User: A methionine sits on a helix at the edge of my binding site, beside strands that mix charged and nonpolar side chains. The protein is an ADP-ribose pyrophosphatase from Bacillota.

Target: MIYEEKTMKSEKIYEGKILSVRVDTVELPDKKYSKREIVEHPGAVAIVAITDEKEIVLVKQFRKATETVLLEIPAGKLEINEHPQDCAIRELKEETGLEAKKIEYILDYYSSPGFANEKVHIFIASELLSGEAELEEDEYIDVVKVNMDEALEMINNGTIKDGKTIIGIFMAYNKLNNNE

Starting nanobody: EVQLLESGGGLVQPGGSLRLSCAASGFTFSTIDMSWVRQAPGKGPEWVSGIDAGRRYTYYADSVQGRFTISRDNSKNTLYLQMNSLRAEDTAVYYCARSVLLPDGSGQVLKVILSRGQGTLVTVSS

Here is the predicted structure of the unmutated complex.
Amino acid sequence: MIYEEKTMKSEKIYEGKILSVRVDTVELPDKKYSKREIVEHPGAVAIVAITDEKEIVLVKQFRKATETVLLEIPAGKLEINEHPQDCAIRELKEETGLEAKKIEYILDYYSSPGFANEKVHIFIASELLSGEAELEEDEYIDVVKVNMDEALEMINNGTIKDGKTIIGIFMAYNKLNNNE
Amino acid sequence: EVQLLESGGGLVQPGGSLRLSCAASGFTFSTIDMSWVRQAPGKGPEWVSGIDAGRRYTYYADSVQGRFTISRDNSKNTLYLQMNSLRAEDTAVYYCARSVLLPDGSGQVLKVILSRGQGTLVTVSS
């Protein structure tokens, strides 16, 4: 039986630049109580940018949390009161210098709902125009372009490990090649 | 269609030098990492060297460090390998490859080879 957990007490234990953490004491059936550690995050966008040559635009970025350089589609966090599509346009330009004449929403999803409320919004961008990237002072990002078959192979062999990137590439593949 | 055409191989004496070239077409050369991979007779392929798309970082296998220099000219869609102080064990077919180079935090690099050319033979012999 599904049970909605009533919050009895909520305590914010960390407030950072990127996320915050709270601990909620919740009521379970039969007057039982438990604590839930919850990461609050403003949400994010990610963009599958596709060139006229059917190449997917990826970025190489060091991720401190995993201690590795990852291959990812361009992505960024929502700013206060920012609509996801506006964020997608802004982040694509900031990280790659690209502007898209066509941008389409695909889906959203929760990245780790067991402990975080981060929602990720994925877009496809096409009809790309080049410009200058606008990286933040502490960002170091390299752009790489690969074709769809190469991207899929890198997912299959474990080279691409980033969840939003795996989802975005598969959704773009299905949209462009099958439409069924 | 991706095309990679290696050239510059040949017979050279130990201690000699060769410069390999690879002409690339059919993809956006300036936005992909590039590598050289070699295969000695009867052995598996060995990654030799790589250079990132932005030309900021170069990487070398321990066996060639200090003797080989990788470079690229993005305006000519060409990859190069300058091989100095050649040894008999450098005898191999050398392949130009499109790749993705992913540095890890340990000072190593994950090398993903996407596609490669037909190769050029280098023979180091007296």

How are replacements in the nanobody judged?

Reply: Every effect comes from a model's assessment of a predicted interface, so structures and outcomes alike are computed, not measured. Each candidate is compared with the parent, the best design so far. Numbering runs sequentially along each chain and follows no antibody scheme.

User: What does V100I/V112S do in CDR3?

Reply: It is predicted to stabilize the complex and becomes the parent. V100 rests against target L71, while the longer isoleucine also reaches target V144 and M154. S112 gives up valine's contact with target M154 but adds a hydrogen bond to target T159. Either gain could explain the result, which comes despite binder T28 losing its hydrogen bond to target E55.

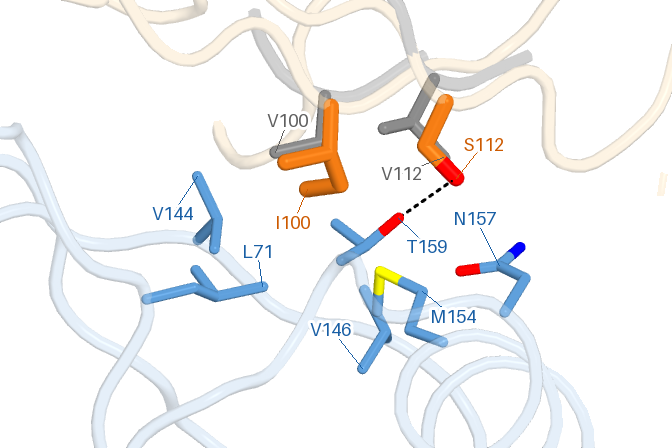
V100I/V112S near target L71, V144, M154 and T159, with old side chains gray, new ones orange and target residues blue. Only one of the repeated predictions is pictured each time, with dashes for its possible hydrogen bonds; a bond that most other predictions lack is treated as absent in the text.

User: And L102E, in the same loop?

Reply: Predicted affinity falls sharply, so the parent stays. L102 lies against target K60 and L71, and the glutamate candidate has no reliable pose. A nearby lysine might seem to invite an acid, but this spot probably suits nonpolar packing, which lysine's long hydrocarbon stem can also offer.

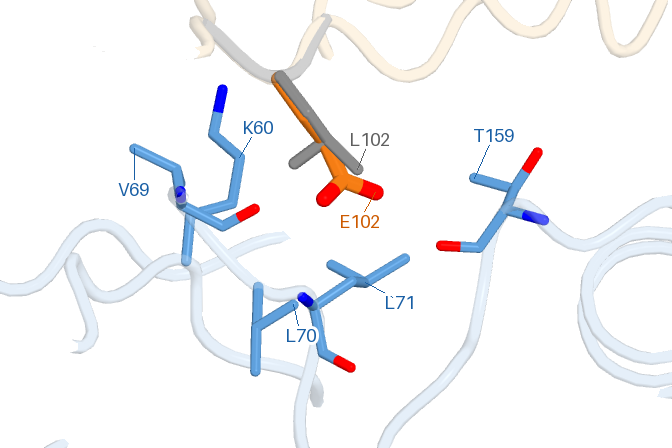
L102E laid onto the parent's pose, near target K60, V69 and L71.

User: What about T31Y in CDR1?

Reply: This candidate is predicted to bind better and is carried forward. Like threonine, tyrosine touches target K145 and makes a backbone-to-backbone hydrogen bond with it. It also lies against target V143, so broader coverage of that strand is the likely benefit.

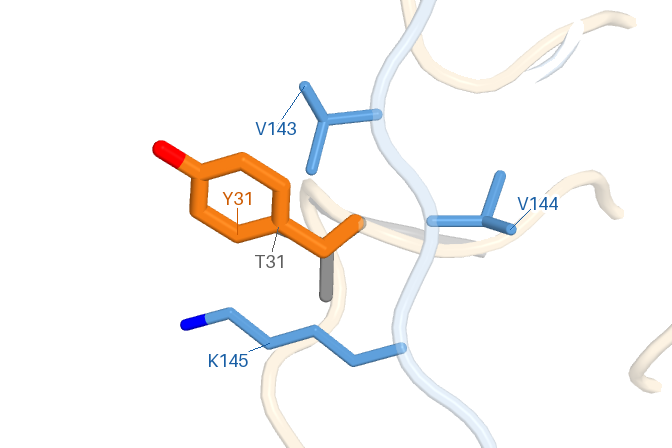
T31Y beside target V143, V144 and K145.

User: How does T28S/R98N fare?

Reply: Predicted affinity rises, making this the new parent. In CDR1, T28 only grazes target E55 and K145, whereas S28 hydrogen-bonds to E55 through backbone and side chain and settles against K145. In CDR3, the salt bridge from R98 to target E150 becomes a neutral hydrogen bond from N98. The two contributions cannot be separated.

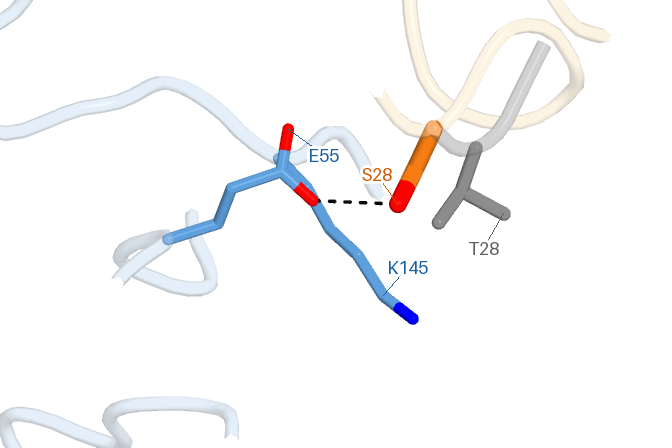
T28S with target E55 and K145.

User: What happens with I100S/S112H?

Reply: It is far less likely to bind, by the model, and is dropped. No dependable pose emerges. Small, polar serine probably cannot replace isoleucine against target L71, V144 and M154, and histidine may be too bulky where S112 hydrogen-bonds to target T159.

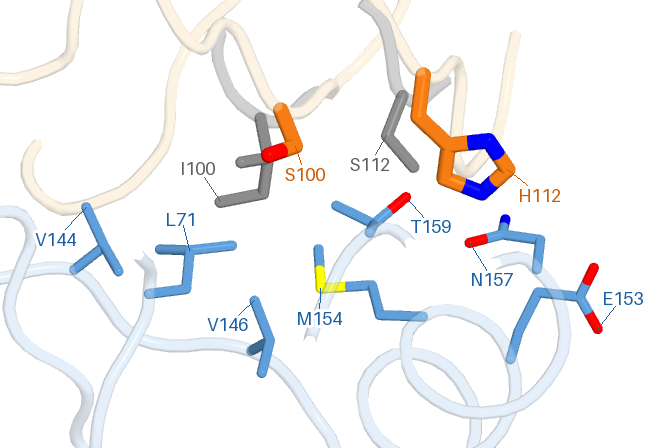
I100S/S112H among target L71, V144, M154 and T159.

User: And I32Y/Q108E?

Reply: The pair is predicted to destabilize the complex severely, so the parent stands. I32 in CDR1 only brushes target V144, K145 and V146, and Q108 in CDR3 has no lasting target contact. The model cannot place this candidate with confidence, and those sparse contacts do not explain why.

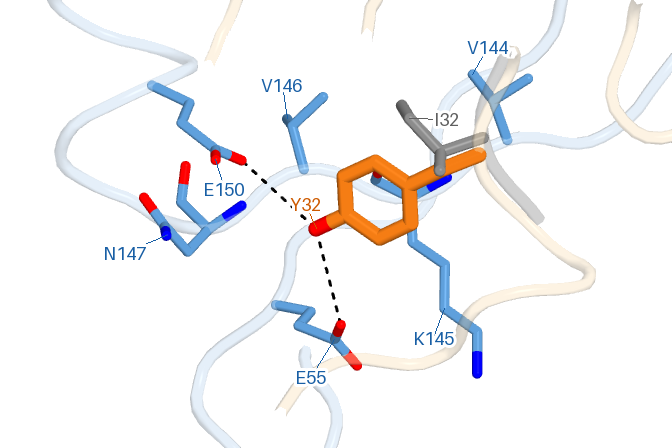
I32Y near target V144, K145 and V146.

User: What does Y31Q do?

Reply: It is predicted to bind much worse, and Y31 stays. The parent's tyrosine now spans target V143, V144 and K145. Glutamine keeps the backbone hydrogen bond and packing with K145 but loses both valines, and binder S28 also slips off that lysine. This suggests that the ring's packing matters beyond the backbone pairing.

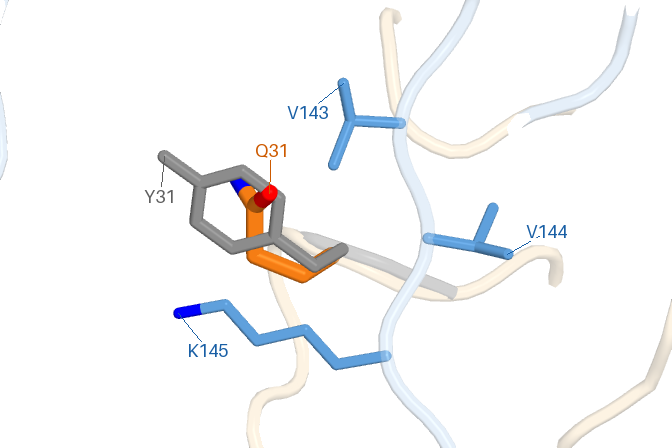
Y31Q alongside target V143, V144 and K145.

User: How about F27L/S112R?

Reply: Predicted affinity drops steeply, and neither replacement is kept. In CDR1, leucine loses the faint contact of F27 with target E55. Arginine merely skims target N157 and T159, without serine's hydrogen bond, and binder I100 loses target V144. A long side chain may fit poorly at 112, though F27L could share the blame.

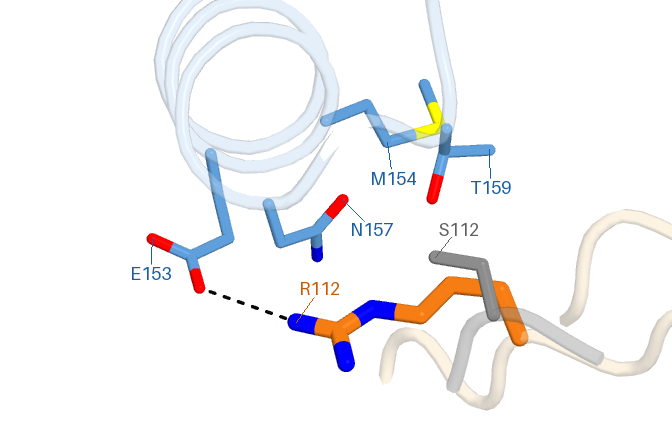
S112R near target M154, N157 and T159.

User: What comes of F27K/D33Q, both in CDR1?

Reply: By the model, binding becomes much less likely, so the parent is unchanged. D33 forms a salt bridge with target K60 that neutral glutamine cannot reproduce. F27 hardly meets target E55, but its ring might support the loop. Without a trustworthy pose, both explanations are inferences.

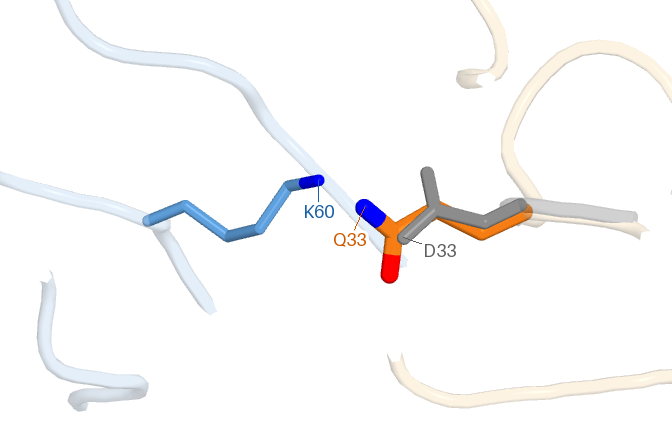
D33Q superimposed on the parent's pose, beside target K60.

User: And L102H/S115N in CDR3?

Reply: This candidate is predicted to bind far worse and is set aside. In the parent, L102 leans on target K60 and S115 just reaches target E150. The new pose is uncertain. Polar histidine may be a poor substitute for leucine, as glutamate seems to be, but its effect is not isolated.

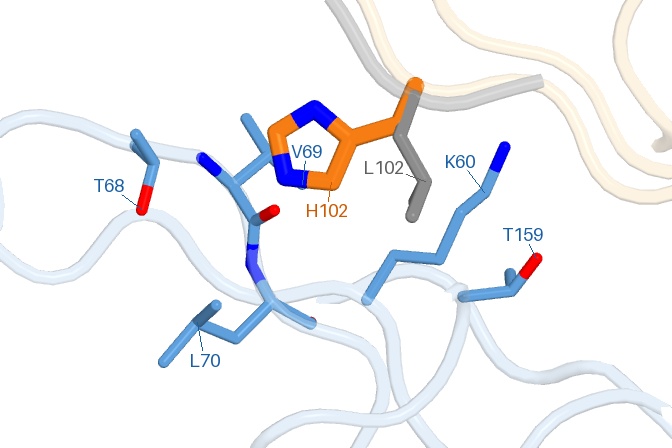
L102H laid onto the parent's pose, near target K60, V69 and T159.

User: What is the effect of Y31F/D52H?

Reply: It is predicted to destabilize the complex greatly and is not adopted. Phenylalanine keeps tyrosine's contacts with target V143, V144 and K145, including the backbone hydrogen bond. In CDR2, histidine removes a negative charge close to target D142 and lightly touches that residue and target K60. Both changes look harmless, so the contacts leave the loss unexplained.

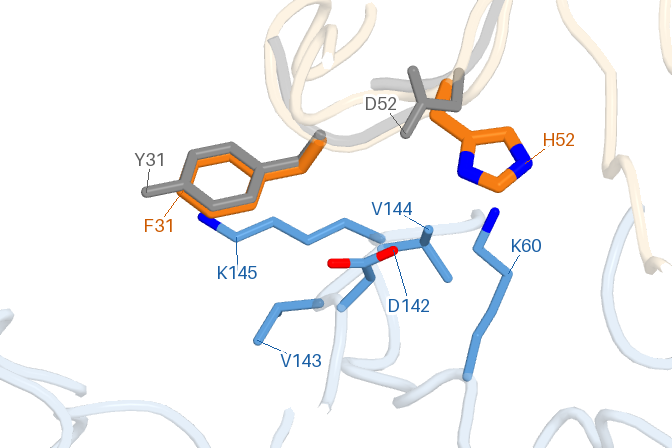
Y31F/D52H with target K60, D142, V143, V144 and K145.

User: What about I32L/S115A?

Reply: Predicted affinity falls, and the parent remains. Leucine still grazes target K145 and V146 but no longer V144, while alanine loses serine's light touch on target E150. Such marginal contacts offer only a weak explanation.

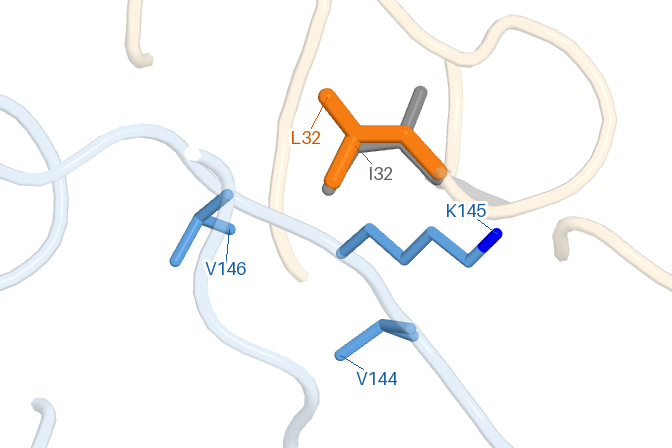
I32L beside target V144, K145 and V146.

User: How does Y31T/G105S compare?

Reply: It is predicted to bind much worse and is discarded. The pose shifts: T31 loses the backbone hydrogen bond to target K145 and only skims target V143 and V144, while binder S28 loses its hold on target E55 and K145. In CDR3, S105 packs and hydrogen-bonds with target E67, where glycine has no stable contact, and binder L102 gains target V69, L71 and T159. These gains apparently cannot offset the CDR1 losses.

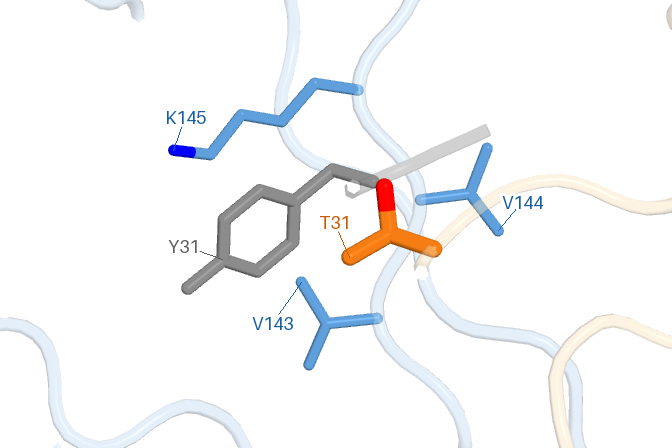
Y31T near target V143, V144 and K145.

User: And Y31S alone?

Reply: The model rates it less likely to bind, so tyrosine is retained. Serine keeps the backbone hydrogen bond and packing with target K145 but loses target V143 and V144, and binder S28 comes away from the lysine. The contacts do not show why this costs less than glutamine.

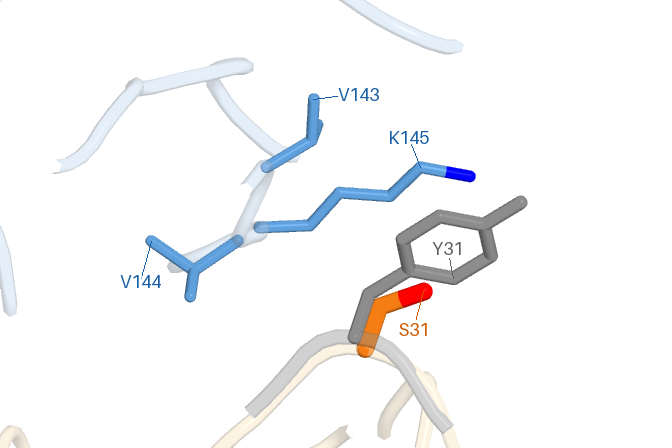
Y31S next to target V143, V144 and K145.

User: What does D33Q/L102F do?

Reply: Predicted affinity falls a long way, and the parent holds. The candidate has no convincing pose. Both original residues contact target K60, so losing the charge of D33, fitting a larger ring in place of L102, or both could be responsible.

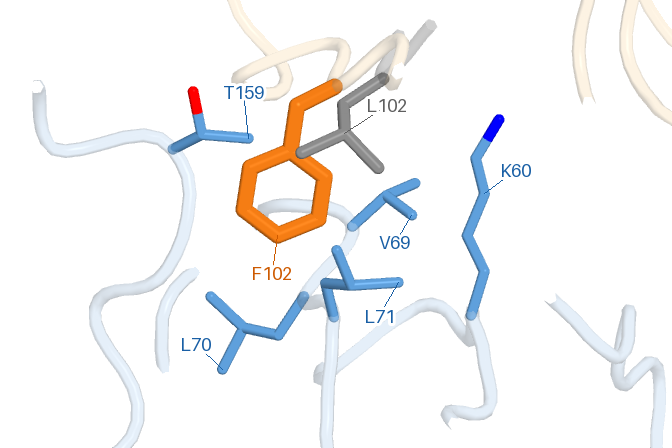
L102F among target K60, V69 and L71.

User: Which design is best overall?

Reply: The one carrying T28S/T31Y/R98N/V100I/V112S. It is predicted to bind far better than the start, and its interface is modelled with confidence.

Its sequence: EVQLLESGGGLVQPGGSLRLSCAASGFSFSYIDMSWVRQAPGKGPEWVSGIDAGRRYTYYADSVQGRFTISRDNSKNTLYLQMNSLRAEDTAVYYCANSILLPDGSGQVLKSILSRGQGTLVTVSS

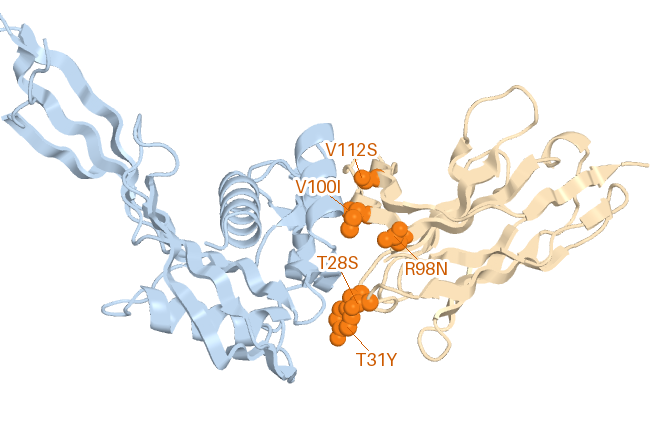
The whole final complex, with the target pale blue, the nanobody pale orange and side chains that differ from the start as orange spheres.

User: What does this target want from a binder?

Reply: The predictions favor nonpolar packing bordered by compact polar side chains. The clearest case is tyrosine at binder position 31, covering target V143, V144 and K145. In CDR3, I100 meets target L71, V144 and M154, while S112 and N98 hydrogen-bond to target T159 and E150, respectively. S28 in CDR1 does likewise with target E55. Support for those four comes only from paired replacements.

Target K60 is held by an acid at binder position 33, leucine at 102 and the backbone of L101. Binder P103 and L114 add packing, though no candidate tests them.

The predictions disfavor small or flexible polar residues at 31 and an acid at 102. Less certainly, they argue against serine at 100, bulky residues at 112, rings at 102 and removing the charge at 33.